Our starting design is an 84-residue helical minibinder that lays its first helix across the strands of its target, a TfoX N-terminal domain-containing protein from Microbacterium.

Here is the target: MGPDARTVFDDIAAEYMMLPGVDIGPMFGSEGLRIRGKVFAFLGYRSGLIAKLPEERVTALERTGRAERMTMRGRAMREWVFAGPDALDLWPDIVAEAYAFVDRITPR

And here is the starting binder: DEDGGDYSLEELRVMFSVALAENGGKISSEELAAGARQLLRVVEREGLITKEEAERLYEILSKDLEAFSRFMDRMEEELERREQ

Predicted complex (target, then binder):
């Protein structure tokens, strides 16, 4: 049995929690990693990582077959990706990209 | 405050949808009340409702998941319309 998704996410989150402006915020029983109050990643259903990325990066990841574009109310989300526990090796890079993206687009 | 942040409507939509899927369509009373506070704060900030409307809506949305969900749908639609 490989490492469980919660443990992997928590280890990643611990690294980001050391950065200025990063915290974890609860909403609806989830815990979202945030930079200056804006969510960039969290652990969601099916033990999957959910992260906010530039639309082009979501598309690129989708094309690998290792991640999925999120769909809400029957509509594809341009900037949200889902990467399940079968793609745990991708999570550190996805979180790093999400942190950088959301940091860049969030006013100081 | 207990909800831990000042979320955007998009963030609330994503986290709400994931929580529903994760919990079989259920949200605890405490989580729904926290979500209602954040939702009403956001839509008031966007100018979609008045402060007085937010106060009245809180009593409904904090206790009724279906009403919460439909209200979020309406606010998302209205915001999208205004941005076109």
């Amino acid at each position: 049995m490989g490492p469980d998704a919660r443990t992997v996410f928590d280890d990643i989150a611990a690294e980001y929690m050391m950065l200025p402006g990063v915290d974890i915020g609860p909403m609806f029983g989830s815990e979202g990693l945030r930079i200056r109050g804006k969510v960039f990643a969290f652990l969601g259903y099916r033990s999957g990582l959910i992260a906010k990325l530039p639309e082009e990066r979501v598309t690129a990841l989708e094309r690998t077959g290792r991640a999925e574009r999120m769909t809400m109310r029957g509509r594809a989300m341009r900037e949200w990706v889902f990467a399940g526990p079968d793609a745990l090796d991708l999570w550190p890079d996805i979180v790093a990209e999400a942190y950088a993206f959301v940091d860049r687009i969030t006013p100081r | 405050d207990e909800d831990g942040g000042d979320y955007s409507l998009e963030e609330l939509r994503v986290m709400f949808s994931v929580a529903l899927a994760e919990n079989g369509g259920k949200i605890s009373s405490e989580e729904l009340a926290a979500g209602a506070r954040q939702l009403l704060r956001v839509v008031e900030r966007e100018g979609l409702i008045t402060k007085e409307e937010a106060e009245r809506l809180y009593e409904i949305l904090s206790k009724d998941l279906e009403a919460f969900s439909r209200f979020m749908d309406r606010m998302e639609e209205e915001l999208e319309r205004r941005e076109q």

Along helix 1, binder V14, M15 and V18 gather around target F42, while binder E10 forms a salt bridge with target K52. Target loops flank this patch, one presenting M27 and F28, the other offering R73 and R75 to acidic residues on binder helix 4. All the structures and outcomes here are computed predictions, untested by experiment. Each candidate mutates the best binder so far, which we call the reference, and is compared with it.

We begin with E31F/I49V. Binder E31, on helix 2, rests against target F28 and hydrogen bonds to the backbone of target G29; I49, in a binder loop, has no lasting contact with the target. The candidate ranks worse. It cannot be placed on the target with confidence, so we have no new contacts to read and cannot say which mutation is responsible.

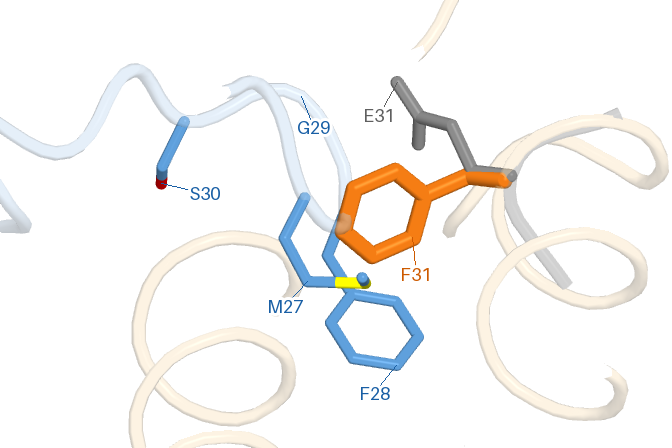
E31F laid onto the reference pose, with the old side chain gray, the new one orange, and target M27, F28, G29 and S30 blue. Each close-up shows one of several predicted models, with close polar atoms joined by dashes; the text follows the consensus of the predictions, so the two can differ.

Next comes D6N, in the loop before helix 1, where the backbone of binder D6 hydrogen bonds to target K38. The ranking is about the same, and we keep the reference. Asparagine preserves that bond and adds packing and a backbone hydrogen bond with target G37, additions that apparently count for little.

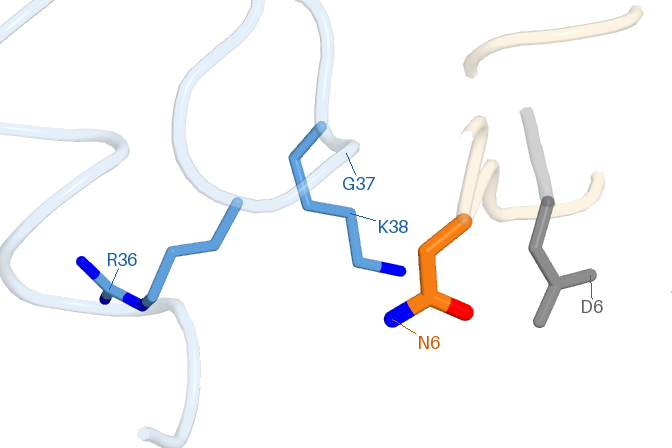
D6N beside target R36, G37 and K38.

F16S shrinks a helix 1 side chain that lies against target F28. This one ranks worse. Serine still touches the target ring, but a small polar group is probably a poor substitute for a broad aromatic face.

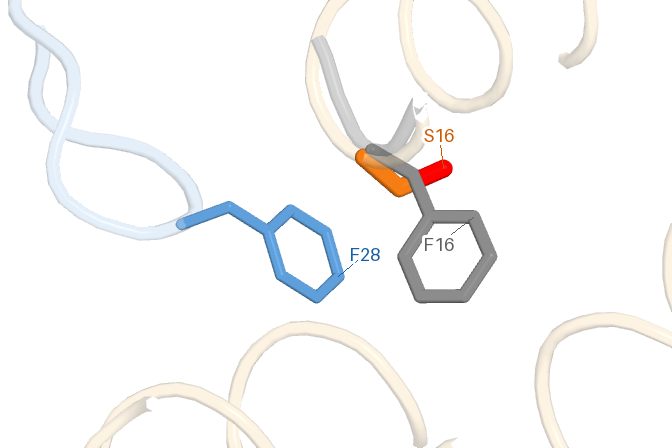
F16S with target F28.

Now take E10Q. Besides pairing with target K52, binder E10 touches target M77 and W80, hydrogen bonds to the latter, and sits near the like charge of target E79. The amide ranks worse. Glutamine keeps its interactions with W80 but loses the salt bridge and the M77 contact, and binder E11 loses a hydrogen bond to the backbone of target V39. The negative charge seems worth having despite its acidic neighbour.

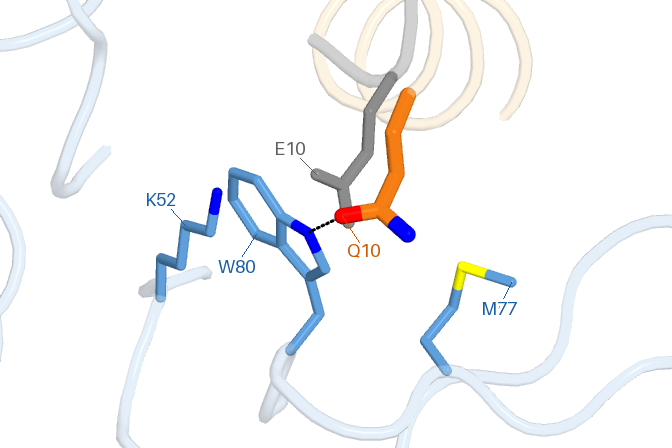
E10Q among target K52, M77 and W80.

Y7L/E76A changes two separate regions. Binder Y7 lies against target M27, R34 and V39, hydrogen bonding to R34 and the backbone of target G25, while binder E76 pairs with target R73. Together the mutations rank worse, and no reliable placement emerges. Both remove polar groups that engaged the target, so either could be the cause.

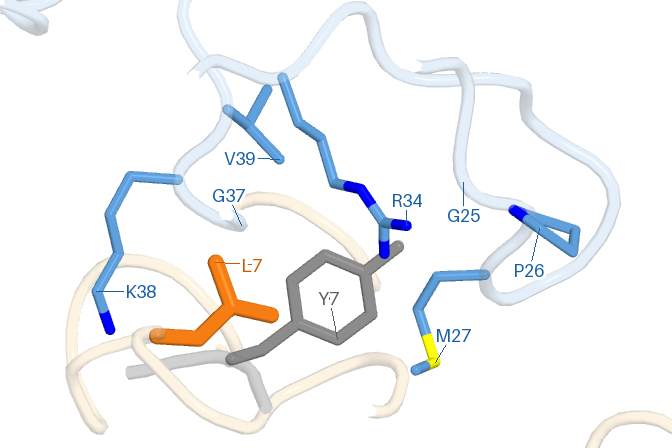
Y7L laid onto the reference pose, with target G25, P26, M27, R34, G37, K38 and V39.

E2D shortens an acidic side chain near the binder's N terminus that has no consistent partner on the target. The candidate ranks about level and is not kept. Aspartate finds no partner either, which fits a position outside the interface.

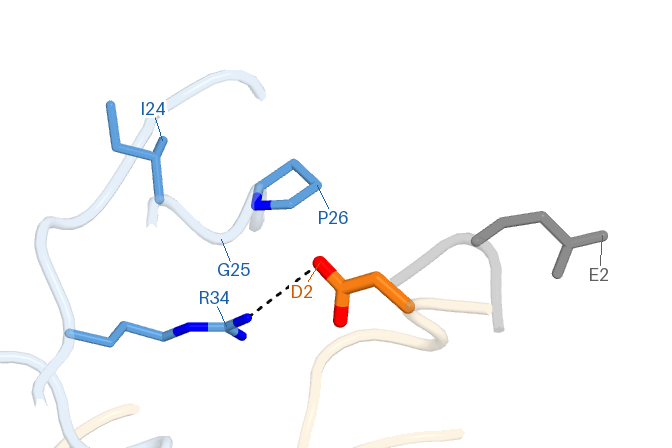
E2D, with the old binder laid onto the new pose, near target I24, G25, P26 and R34.

With E31Y we return to the glutamate that touches target F28 and bonds to the backbone of target G29. Tyrosine ranks worse. The binder's placement becomes uncertain, so contacts cannot explain the result.

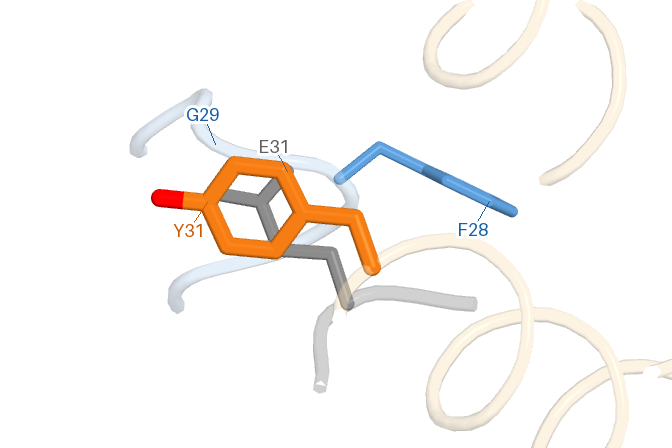
E31Y with target F28 and G29.

Consider M15F/S69L. Binder M15 sits against target M27 and F42, whereas S69, on binder helix 4, makes no regular contact. This pair ranks better and becomes the reference. Binder F15 keeps both of methionine's partners and also reaches target F28, V39 and W80, while binder L69 meets target R73. Nearby, binder Y7 trades target M27 and V39 for F28, and binder E11 gains a salt bridge to target K38. The ring plausibly fills the hydrophobic patch more completely, although we cannot separate its contribution from the leucine's.

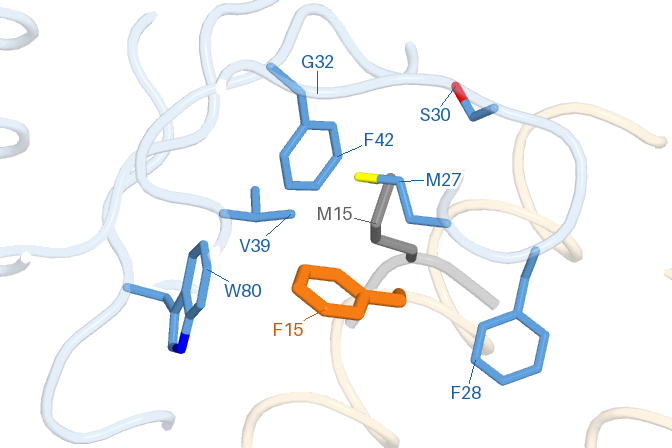
M15F amid target M27, F28, S30, G32, V39, F42 and W80.

On this reference we try E31F alone, at a point where the glutamate only grazes target G29. It ranks better, and we carry it forward. The new ring packs against target F28, and binder E77 comes into contact with target R75 as binder E76 lets go of it. Why the contrast with the earlier rings at this position? Perhaps it is because the glutamate had a hydrogen bond to lose then and has little to lose now. The value of a mutation appears to depend on its background.

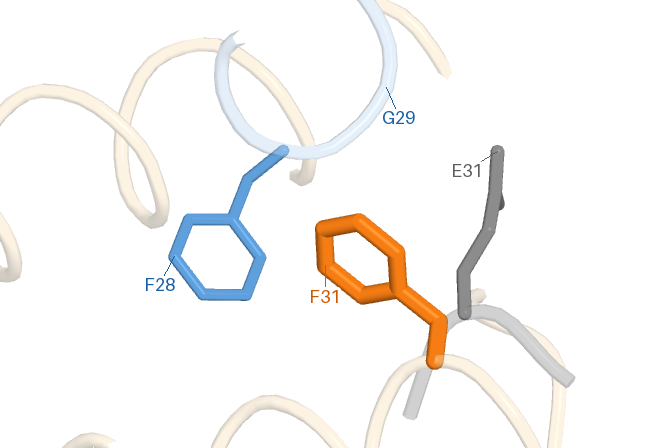
E31F next to target F28 and G29.

F15M/S17M alters two helix 1 residues: F15, which touches target M27, F28, V39, F42 and W80, and S17, which touches target M72. The result ranks far worse. Binder M15 reaches only target M27 and F42, while binder M17 keeps target M72 and adds R73. Thinner packing at the centre is a likely cause, though the added bulk at position 17 may share the blame.

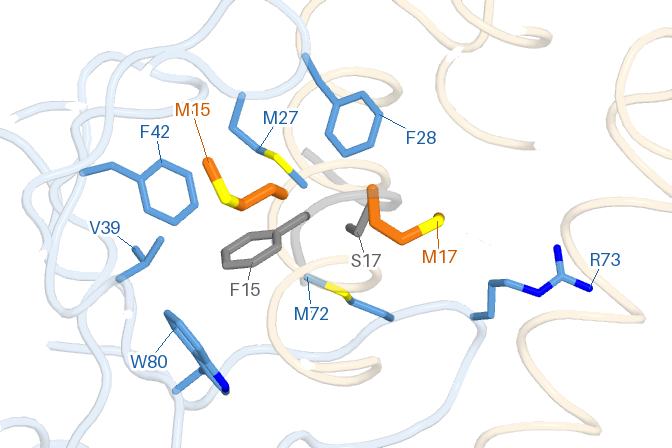
F15M/S17M with target M27, F28, V39, F42, M72, R73 and W80.

E11M replaces the helix 1 glutamate that pairs with target K38. Methionine ranks worse. It finds target W80, but that nonpolar contact apparently does not repay the lost salt bridge.

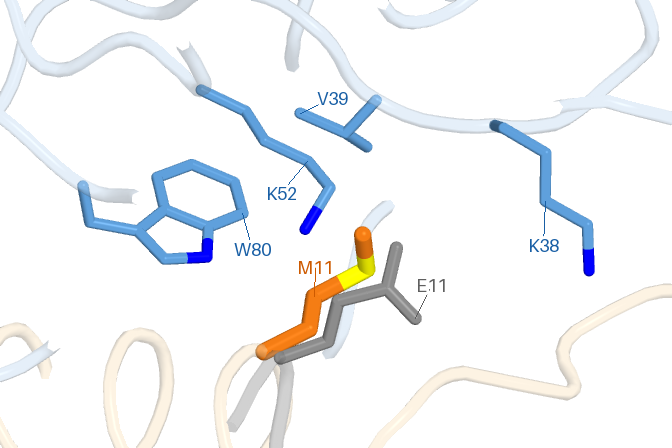
E11M near target K38, V39, K52 and W80.

Two residues along is R13L. The arginine hydrogen bonds to the backbone of target R75, close to that residue's positive charge, and leans on target M77. This candidate also ranks worse. Leucine touches target M72 instead, binder Y7 comes off target F28, and binder E10 loses its hold on target M77 and the R78 backbone. The arginine may help seat the target loop, a service that would outweigh the repulsion.

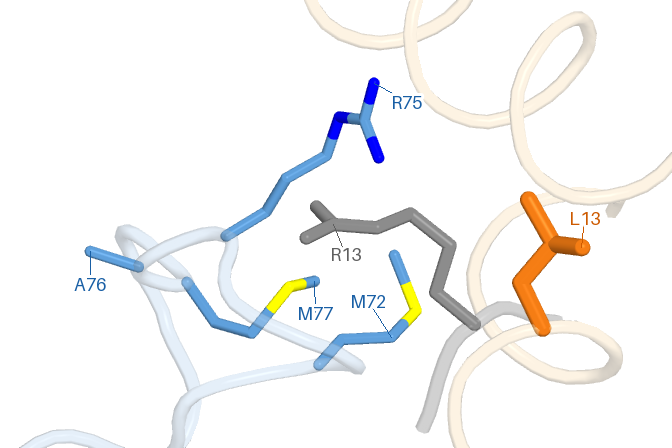
R13L with target M72, R75, A76 and M77.

E83R reverses a charge at the end of helix 4, where the glutamate just brushes target R78. It ranks better and joins the reference. The new arginine lies against target R78, bringing like charges together, and binder L12 loses contact with target F28. Arginines can stack through their flat guanidinium groups, but these contacts do not clearly explain the gain.

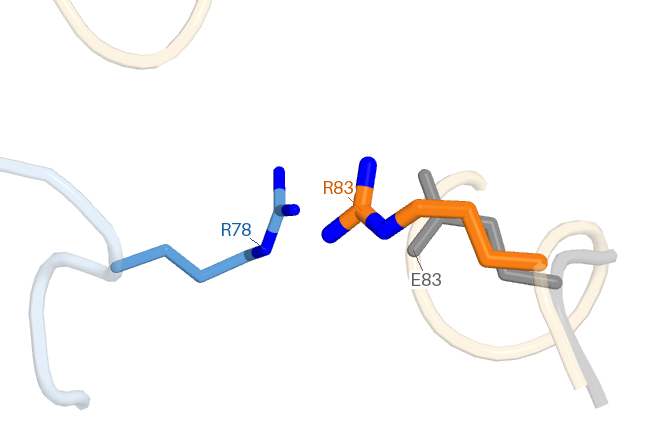
E83R alongside target R78.

R13L now comes up in this new background, with the arginine still engaging target M77 and the backbone of target R75. Here it ranks far worse. Leucine again meets target M72, and the binder shifts on the target, with binder D6 losing its bond to target K38 and binder Y7 leaving target F28. That strengthens the inference that the arginine helps hold the binder in position.

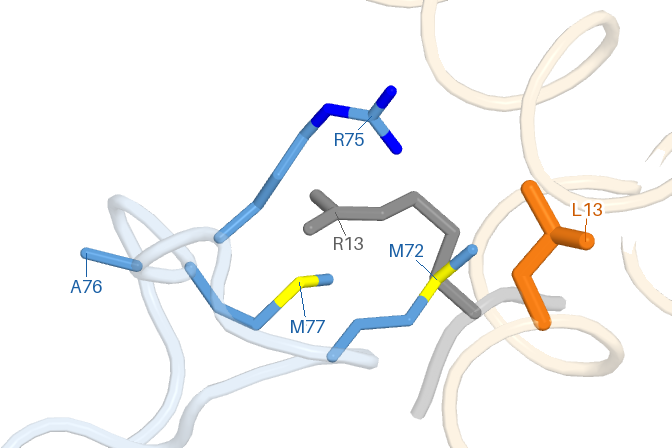
R13L beside target M72, R75, A76 and M77.

D6Q revisits the loop residue whose backbone bonds to target K38. Glutamine ranks worse. The hydrogen bond disappears and only a glancing contact with the lysine remains, perhaps because this side chain changes how the loop sits.

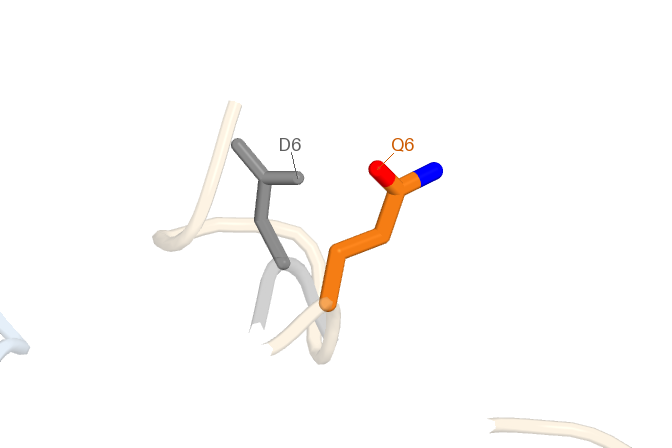
D6Q, with no target residue near enough to draw.

On helix 4, D73W replaces an aspartate that both packs against target R73 and forms a salt bridge with it. The candidate ranks far worse. Tryptophan lies against target R75 instead, binder E77 loses its packing there, and binder F15 loses target V39. Giving up a charge pair while adding a bulky ring probably unsettles the fit to this basic loop.

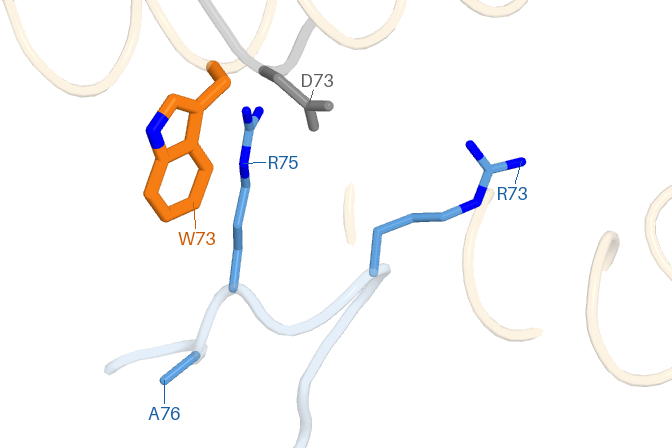
D73W with target R73, R75 and A76.

D6A trims the aspartate whose backbone bonds to target K38 down to a methyl side chain. The ranking is essentially unchanged, so the reference stands. Alanine keeps the bond, as asparagine did and glutamine did not, suggesting that the backbone matters more here than the charge.

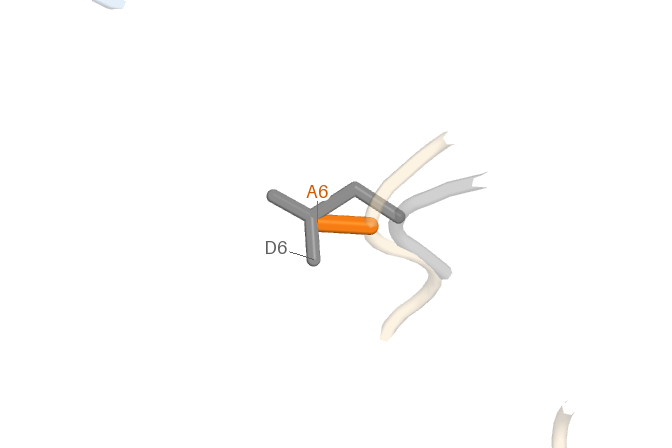
D6A, with no target residue within drawing distance.

The best design overall therefore carries M15F/E31F/S69L/E83R. It ranks far better than the start, and its interface is predicted with confidence.

Its sequence is: DEDGGDYSLEELRVFFSVALAENGGKISSEFLAAGARQLLRVVEREGLITKEEAERLYEILSKDLEAFLRFMDRMEEELERRRQ

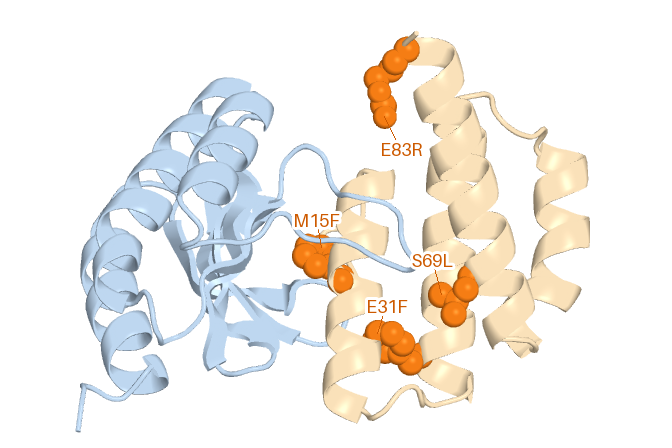
The whole final complex, with the target pale blue, the binder pale orange, and side chains that differ from the start as orange spheres.

So what does this target want? At the centre, the predictions favor a hydrophobic face on helix 1, with binder V14, F15 and V18 covering target F42 and its neighbours. Phenylalanine looks preferable to methionine at position 15, though it never changes alone. Target F28 is best served by surrounding rings, from binder Y7, F15, F16 and F31, with the caution that position 31 benefits from a ring only after M15F/S69L is in place.

Around that centre, the predictions favor specific polar partners: binder E10 and R13 bonding to the backbone of the target loop from R75 to E79, binder E11 pairing with target K38, and helix 4 acids, notably binder D73, facing the arginines of that loop. Binder L69 adds packing on target R73, and arginine is preferred over glutamate at binder position 83, for unclear reasons. Binder position 6 seems tolerant as long as its backbone bond survives. For predicted binding, the things to avoid are shrinking the central aromatic residues, neutralizing binder E10, and trading the charged side chains at binder positions 11, 13 and 73 for hydrophobic ones.